# Shaping a minibinder for a HigA family antidote protein

How can a small helical protein cover a surface that is partly oily and partly charged? This site on an addiction module antidote protein of the HigA family sets hydrophobic side chains among glutamates, arginines and exposed loop backbone. Burying the oily parts is generally favorable, but polar groups that lose their water need new partners.

Target sequence: MTKNGMRPVHPGEILKEEYLEPLELTSAALARALGVSTPTVNDIVLQRRGVSADVALRLAACFETTPEFWLNLQLTYDLRKAEIERGSAIKAQVQRIAHCA

Starting binder sequence: SKSLFQKAQEFLKELKKNPNASPELVKKLEELAKKAEEYERKGIPKQALNSDIQDLYVLFSKSSDKAIKKLGMKYFKILMQ

Co-folded model of the target and the binder:
């Protein structure tokens, strides 16, 4: 857990605060636009589920982003969370092997 | 076809136009731009900076100035792609 306020940002937070709220869209309305179930959207917004490649493609088409925008959010969240929760333990357990960068 | 460094430089130029931009925000964005240039030169994938980009977004989201918050979101979308 970071102590400086630099918390991991879940893709669902971005979806909710930067897309749904400004556009006054419900999860149900977005689910219809994406062609997915309402629980799929709702679980992402509530940060219970990550963004899959399938959903990233649908979000990109819907909001005219790249799919990589959503997948990079997910990747960064997962990595940051793992670093906070397990980073020190992993560093202590893992032996370095020389390799090219 | 703009590099991450070029995008960060554009962000910095826009940020500096706002007199309410704190020195901390300017410094953090300058640090990102410097890292972006270094990573490009060393061939390090730009995705290695995604955590830095998210941290910057969080800092911008805390601003009391609406224009700075909007600028942070605008460039967060640009930089994370």
């Amino acid at each position: 857990m970071t102590k400086n306020g630099m918390r991991p940002v879940h893709p669902g937070e971005i979806l909710k605060e930067e897309y749904l709220e400004p556009l006054e869209l419900t999860s149900a309305a977005l689910a219809r636009a994406l062609g997915v179930s309402t629980p799929t959207v709702n679980d992402i917004v509530l940060q219970r589920r990550g963004v899959s490649a399938d959903v990233a493609l649908r979000l990109a088409a819907c909001f005219e982003t790249t799919p990589e925008f959503w997948l990079n959010l997910q990747l960064t969240y997962d990595l940051r969370k793992a670093e906070i929760e397990r980073g020190s333990a992993i560093k202590a357990q893992v032996q370095r092997i020389a390799h090219c960068a | 076809s703009k590099s991450l460094f070029q995008k960060a430089q554009e962000f910095l130029k826009e940020l500096k136009k706002n007199p309410n931009a704190s020195p901390e925000l300017v410094k953090k964005l300058e640090e990102l731009a410097k890292k972006a240039e270094e990573y490009e030169r060393k061939g390090i994938p730009k995705q290695a900076l995604n955590s830095d980009i998210q941290d910057l977004y969080v800092l911008f989201s805390k601003s009391s100035d609406k224009a700075i918050k909007k600028l942070g979101m605008k460039y967060f979308k640009i930089l994370m792609q």

All structures and binding outcomes here are computed predictions, not measurements. The starting binder meets the target mainly through helices 3 and 4. Each candidate is made from, and compared with, the current lead, meaning the best design so far.

## 1. K42N

What does K42N, in binder helix 2, do?

Prediction: The substitution is predicted to be harmless. Neither lysine nor asparagine keeps a steady contact with the target, which probably explains the unchanged ranking. The starting design remains the current lead.

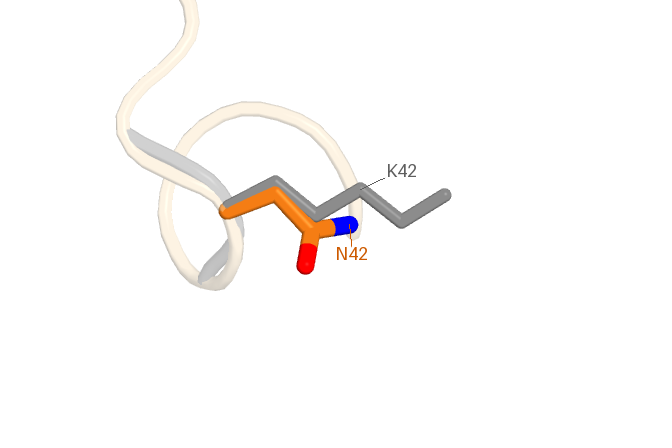
K42N, with no target residue near enough to draw; close-ups show old side chains in gray, new ones in orange and target residues in blue. In every panel, a dashed line is a polar contact in that particular model; only those that persist from model to model count as bonds in the text.

## 2. N50Y

How does N50Y, in helix 3, fare?

Prediction: Predicted affinity is higher. Binder Asn50 rests against target Thr76, while tyrosine keeps that contact and also packs against and hydrogen-bonds to target Asn72. The longer reach plausibly supplies the gain. Elsewhere, binder Gln54 gains a hydrogen bond to the backbone of target Val9, while binder Lys77 and Gln81 lose contact with target Tyr19 and Phe69, respectively. N50Y is carried forward.

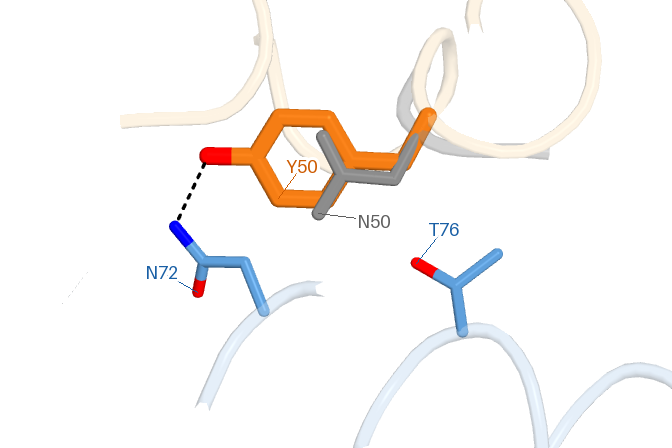
N50Y with target Asn72 and Thr76.

## 3. Q54K and D55E

What happens when Q54K and D55E alter neighbors in helix 3?

Prediction: The candidate ranks far lower and is set aside. In the current lead, binder Gln54 bonds to the target's Val9 backbone, and binder Asp55 touches target Met6 and forms a salt bridge with target Arg80. No reliable pose emerges with the longer side chains, and neither substitution can be blamed alone.

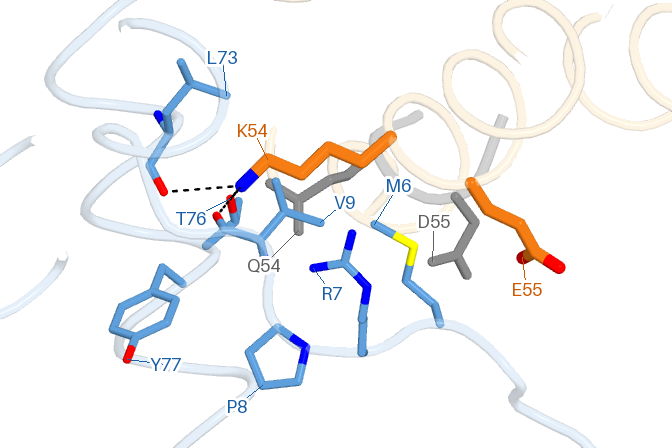
Q54K and D55E with target residues including Met6, Arg7, Val9 and Thr76.

## 4. Y57N

What follows from Y57N, which shrinks a helix 3 side chain?

Prediction: Predicted affinity is far lower. Binder Tyr57 lies against target Ile14 and Glu18 and hydrogen-bonds to the glutamate. Asparagine is probably too short to do both jobs, though the pose is too uncertain to show this. Tyrosine stays.

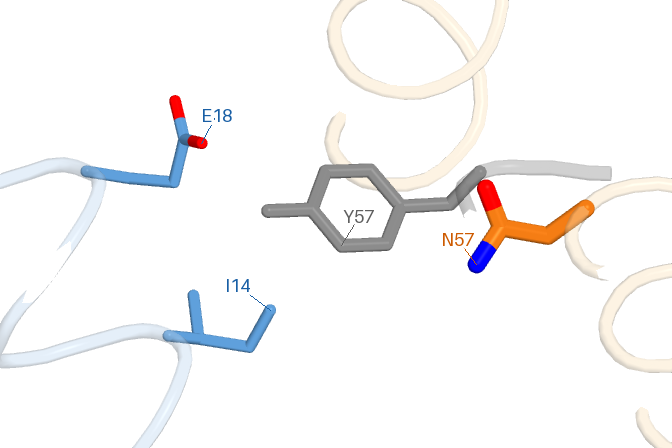
Y57N with target Ile14 and Glu18.

## 5. Y57R

How does the same position respond to Y57R?

Prediction: The candidate ranks lower and is dropped. Arginine still reaches target Ile14 and forms a salt bridge with target Glu18, but binder Gln54 loses its bond to target Val9, and binder Asp55 its bridge to target Arg80. A matching charge apparently cannot replace the ring's fit.

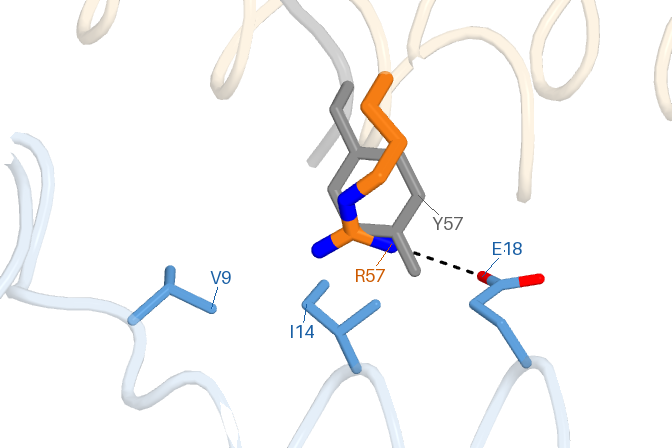
Y57R with target Val9, Ile14 and Glu18.

## 6. K77G

What is the effect of K77G, in helix 4?

Prediction: The substitution is predicted to be harmful. Binder Lys77 leans on target Phe69, which glycine only grazes. Lost packing and glycine's tendency to loosen helices are both plausible causes. Lysine is retained.

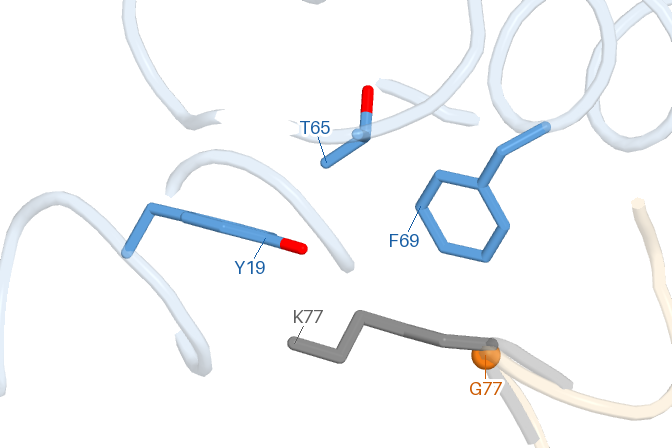
K77G with target Tyr19, Thr65 and Phe69.

## 7. K28R and D55Y

Where does a candidate with K28R in helix 2 and D55Y in helix 3 rank?

Prediction: It ranks lower, and neither change is kept. Binder Tyr55 still touches target Met6 but cannot form the salt bridge to target Arg80, and binder Gln54 loses its backbone partner, target Val9. Binder position 28 gives up only a faint contact with target Thr2, making D55Y the likelier, though unproven, cause.

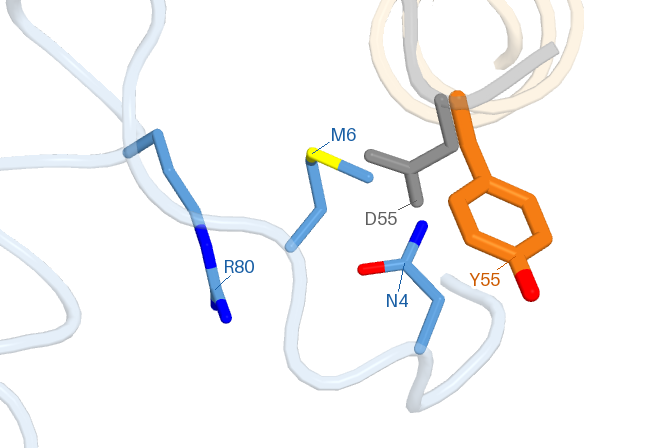
D55Y with target Asn4, Met6 and Arg80.

## 8. Y50R and F76L

What comes of pairing Y50R in helix 3 with F76L in helix 4?

Prediction: Predicted affinity is about the same, so the current lead stands. Binder Arg50 keeps the hydrogen bond and packing with target Asn72 but leaves target Thr76, which binder Gln54 now touches. Binder Leu76 covers target Ile14, Phe69 and Leu73, as phenylalanine does, while binder Tyr57 stops packing against target Glu18. Both replacements seem to preserve the main roles, although opposing effects could cancel.

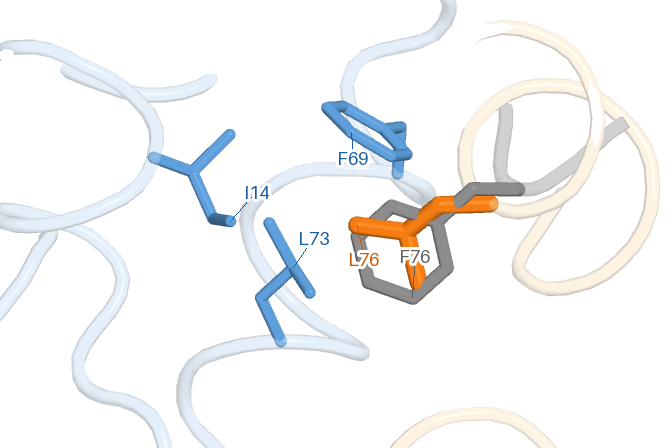
F76L with target Ile14, Phe69 and Leu73.

## 9. Y50N and Y57K

How do Y50N and Y57K behave together in helix 3?

Prediction: The pair is predicted to be very harmful and is discarded. The binder can no longer be placed with confidence. It gives up both the tyrosine that bonds to target Asn72 and the one that bonds to target Glu18. Earlier single substitutions suggest that both losses contribute.

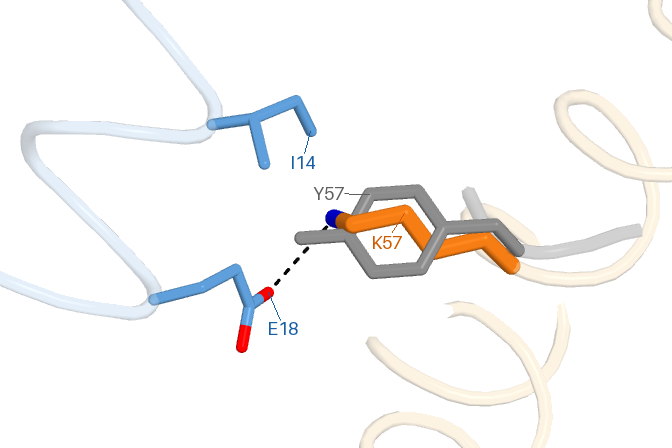
Y57K with target Ile14 and Glu18.

## 10. Q54R and M73Y

What do Q54R in helix 3 and M73Y in helix 4 produce?

Prediction: Predicted affinity is far lower, and the current lead is unchanged. Binder Gln54 contacts target Val9, and binder Met73 lies against target Glu18 and Tyr19, but their replacements yield no dependable pose. As in candidate 3, a long, positive side chain occupies position 54, again alongside a second change that clouds the cause.

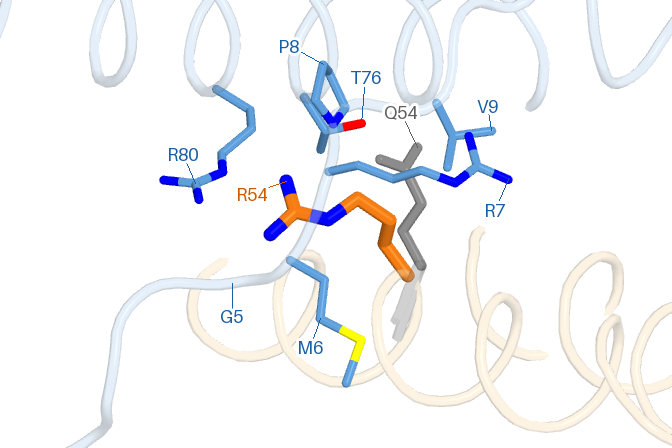
Q54R with target residues including Arg7, Val9, Thr76 and Arg80.

## 11. D55L

What does D55L do on its own?

Prediction: The candidate ranks far lower, so aspartate stays. Leucine removes the negative charge beside target Met6 and Arg80, and no trustworthy pose remains. This spot may prefer a small polar residue, but the contacts do not explain why leucine fares worse than the tyrosine of candidate 7.

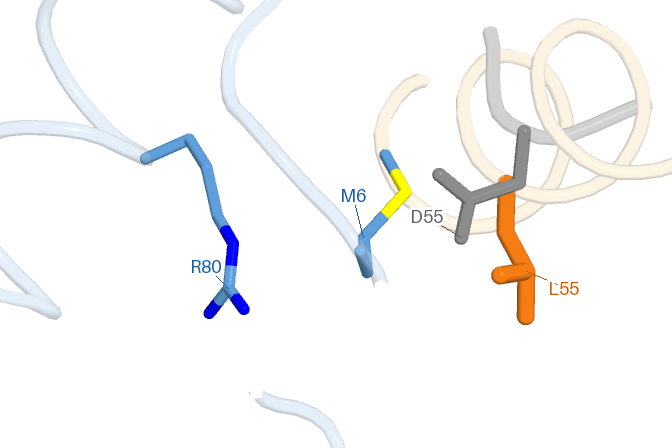
D55L with target Met6 and Arg80.

## 12. D55Y and K77I

How does D55Y fare alongside K77I?

Prediction: The modelled interface deteriorates, and the pair is dropped. Binder Tyr55 again keeps target Met6 without bridging to target Arg80. Binder Ile77 preserves the contact with target Phe69, and binder Gln81 gains a hydrogen bond to the backbone of target Thr66. The resemblance to candidate 7 points toward D55Y without isolating it.

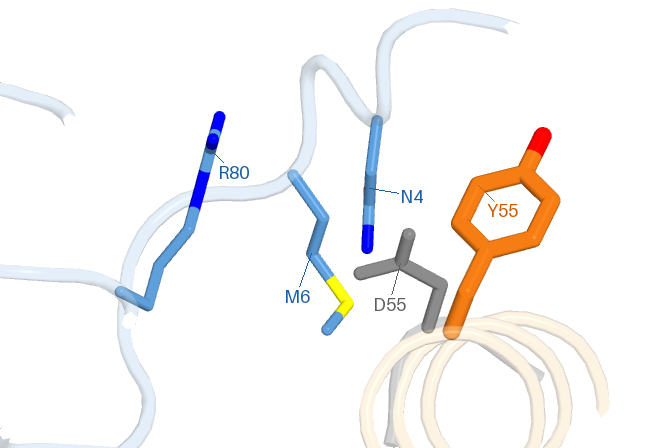
D55Y beside target Asn4, Met6 and Arg80.

## 13. S51E and Y57R

What happens when S51E and Y57R add opposite charges to helix 3?

Prediction: Predicted affinity is far lower, and neither is adopted. Binder Ser51 only brushes target Thr76 and Arg80, whereas glutamate forms a salt bridge with that arginine. Binder Arg57 bridges to target Glu13 and Glu18 and touches target Ile14. As with Y57R alone, binder Gln54 and Asp55 lose their polar links. The steeper fall suggests that S51E adds harm in this setting, despite its new salt bridge.

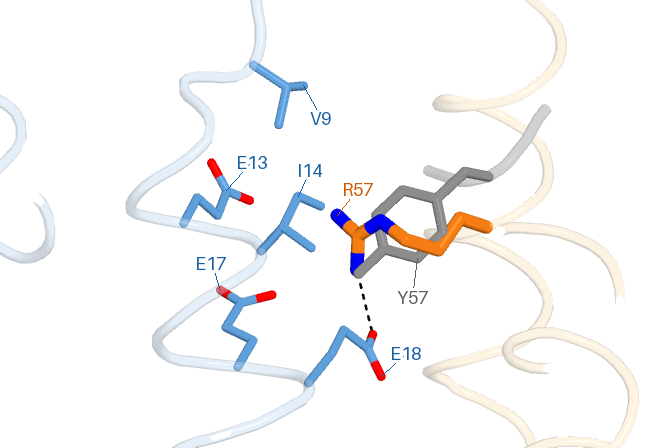
Y57R with target Val9, Glu13, Ile14, Glu17 and Glu18.

## 14. S61R and M73F

What results from S61R in helix 3 together with M73F in helix 4?

Prediction: The modelled interface improves. Binder Ser61 has no lasting target contact, while arginine forms a salt bridge with target Glu13, albeit near the like charge of target Arg7. Binder Phe73 keeps methionine's contacts with target Glu18 and Tyr19 and extends to target Ile14 and Phe69. Fuller hydrophobic coverage, the charge pair or both could account for the gain. Both substitutions are carried forward.

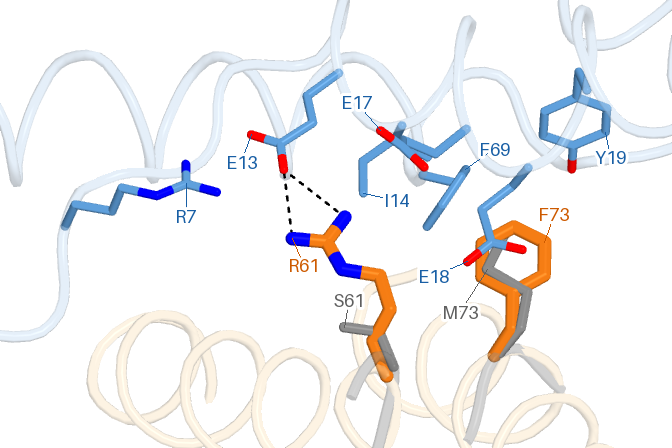
M73F and S61R with target residues including Arg7, Glu13, Ile14, Tyr19 and Phe69.

## 15. V58W and F73R

How does the binder respond to V58W in helix 3 with F73R in helix 4?

Prediction: It ranks far lower, and the current lead holds. Binder Val58 touches target Met6, whereas tryptophan lies against target Gly5 and Arg7. Binder Arg73 forms a salt bridge with target Glu18 but abandons target Ile14, Tyr19 and Phe69. Losing that hydrophobic cover is a likely cost, though the bulky tryptophan may share responsibility.

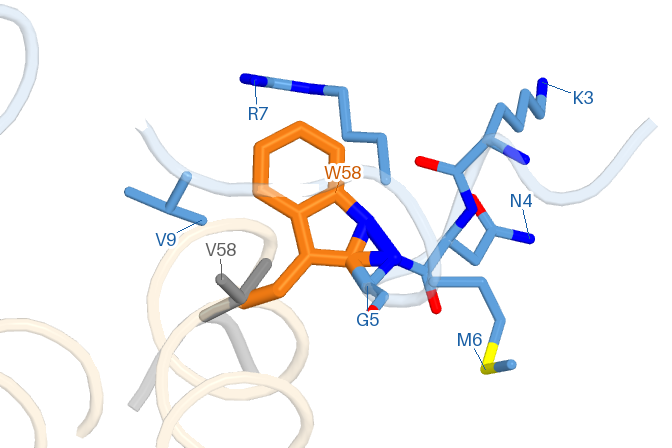
V58W with target residues including Gly5, Met6 and Arg7.

## 16. R61Y

What does R61Y do in helix 3?

Prediction: The ranking is essentially unchanged. Tyrosine trades the salt bridge with target Glu13 for packing and a hydrogen bond with target Glu17, and removes the positive charge near target Arg7. Binder Leu59 also picks up target Met1. These exchanges appear to balance, and arginine stays.

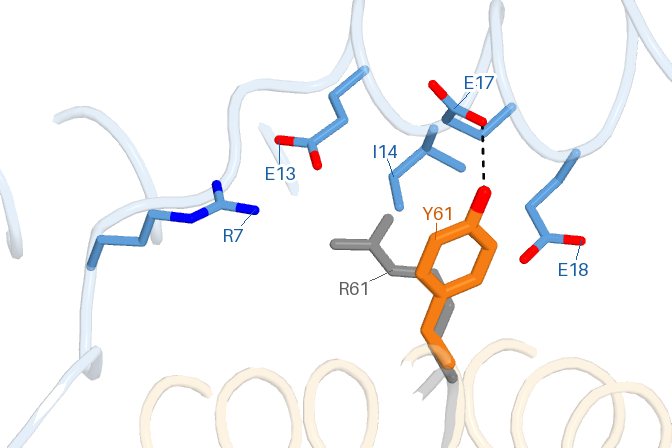
R61Y with target Arg7, Glu13, Ile14, Glu17 and Glu18.

## 17. F73Y

What follows when F73Y adds a hydroxyl to this helix 4 ring?

Prediction: The substitution is predicted to be harmless, but brings no clear gain and is not kept. Tyrosine covers the same target residues, Ile14, Glu18, Tyr19 and Phe69, and adds a hydrogen bond to Tyr19, which may only repay the cost of stripping water from the hydroxyl. This tolerance also casts suspicion on Q54R in candidate 10, although the surrounding sequence differs.

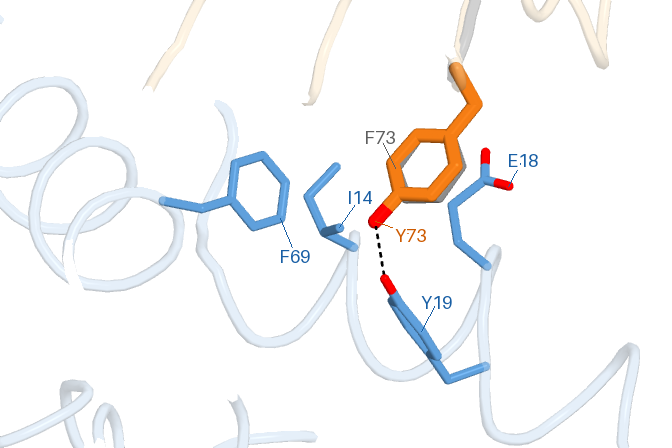
F73Y with target Ile14, Glu18, Tyr19 and Phe69.

## 18. R61S and F73P

Where do R61S and F73P leave the design?

Prediction: The modelled interface deteriorates sharply, and both are rejected. Binder Ser61 loses the bridge to target Glu13, and binder Pro73 contacts only target Glu18. Binder Met80 loses its backbone hydrogen bond with target Asn72, although binder Lys77 gains contacts with target Tyr19 and the Glu18 backbone. Proline may distort helix 4 as well as removing the ring, but its share of the loss is not isolated.

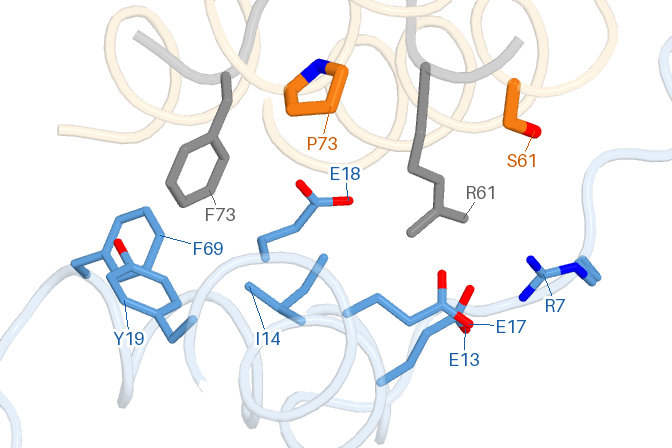
F73P and R61S with target residues including Glu13, Ile14, Glu18, Tyr19 and Phe69.

## 19. Q54V

What is the effect of Q54V, in helix 3?

Prediction: Predicted affinity is higher. Valine still sits against target Val9 but cannot make glutamine's hydrogen bond to its backbone, and binder Asp55 loses its salt bridge with target Arg80. The contacts alone do not explain the gain; a compact nonpolar side chain may simply be cheaper to bury here. Q54V is carried forward.

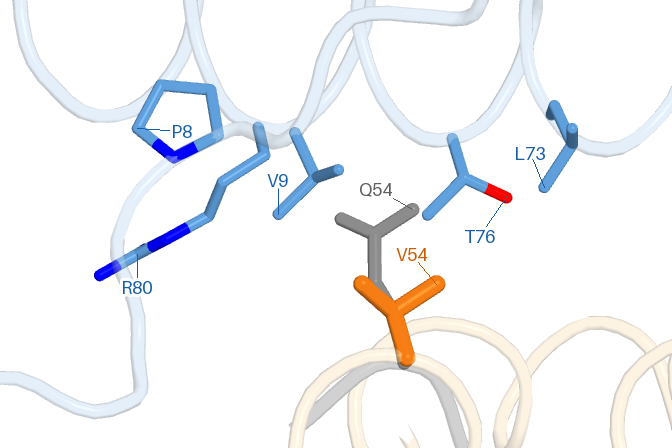
Q54V with target Pro8, Val9, Leu73, Thr76 and Arg80.

## The resulting design

Candidate 19 is the best overall, carrying N50Y, Q54V, S61R and M73F. It ranks far higher than the starting binder, and its interface is predicted with confidence.

Final binder sequence: SKSLFQKAQEFLKELKKNPNASPELVKKLEELAKKAEEYERKGIPKQALYSDIVDLYVLFRKSSDKAIKKLGFKYFKILMQ

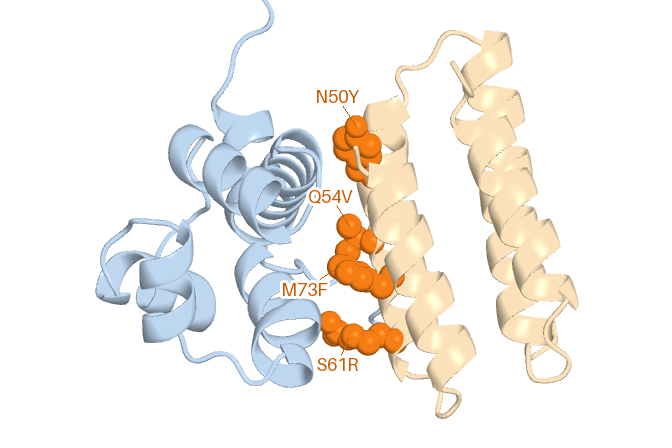
The whole final complex, with the target in pale blue, the binder in pale orange and side chains that differ from the start as orange spheres.

## What does this target want from a binder?

On helix 4, the predictions favor broad hydrophobic cover of target Ile14, Tyr19, Phe69 and Leu73. Binder position 73 suits phenylalanine or tyrosine, supported by binder Phe76 and Met80, with leucine tolerated at 76 in one paired change. Position 77 appears to need a side chain that reaches target Phe69.

On helix 3, they favor side chains that both pack and hydrogen-bond: binder Tyr57 against target Ile14 and Glu18, and tyrosine, or possibly arginine, at position 50 against target Asn72. Compact valine is preferred at 54, beside target Val9. Position 61 accepts arginine or tyrosine facing the target's glutamates. Aspartate remains the best residue tried at 55, although it ends up against target Gly5 without its salt bridge, so that bridge cannot be its whole value.

The predictions disfavor removing the ring at 57, leucine at 55 and glycine at 77. With less certainty, because the changes come in pairs, they also disfavor long positive side chains at 54, tyrosine at 55, glutamate at 51, and arginine or proline at 73. Above all, they argue against trading well-fitted aromatic packing for an extra salt bridge.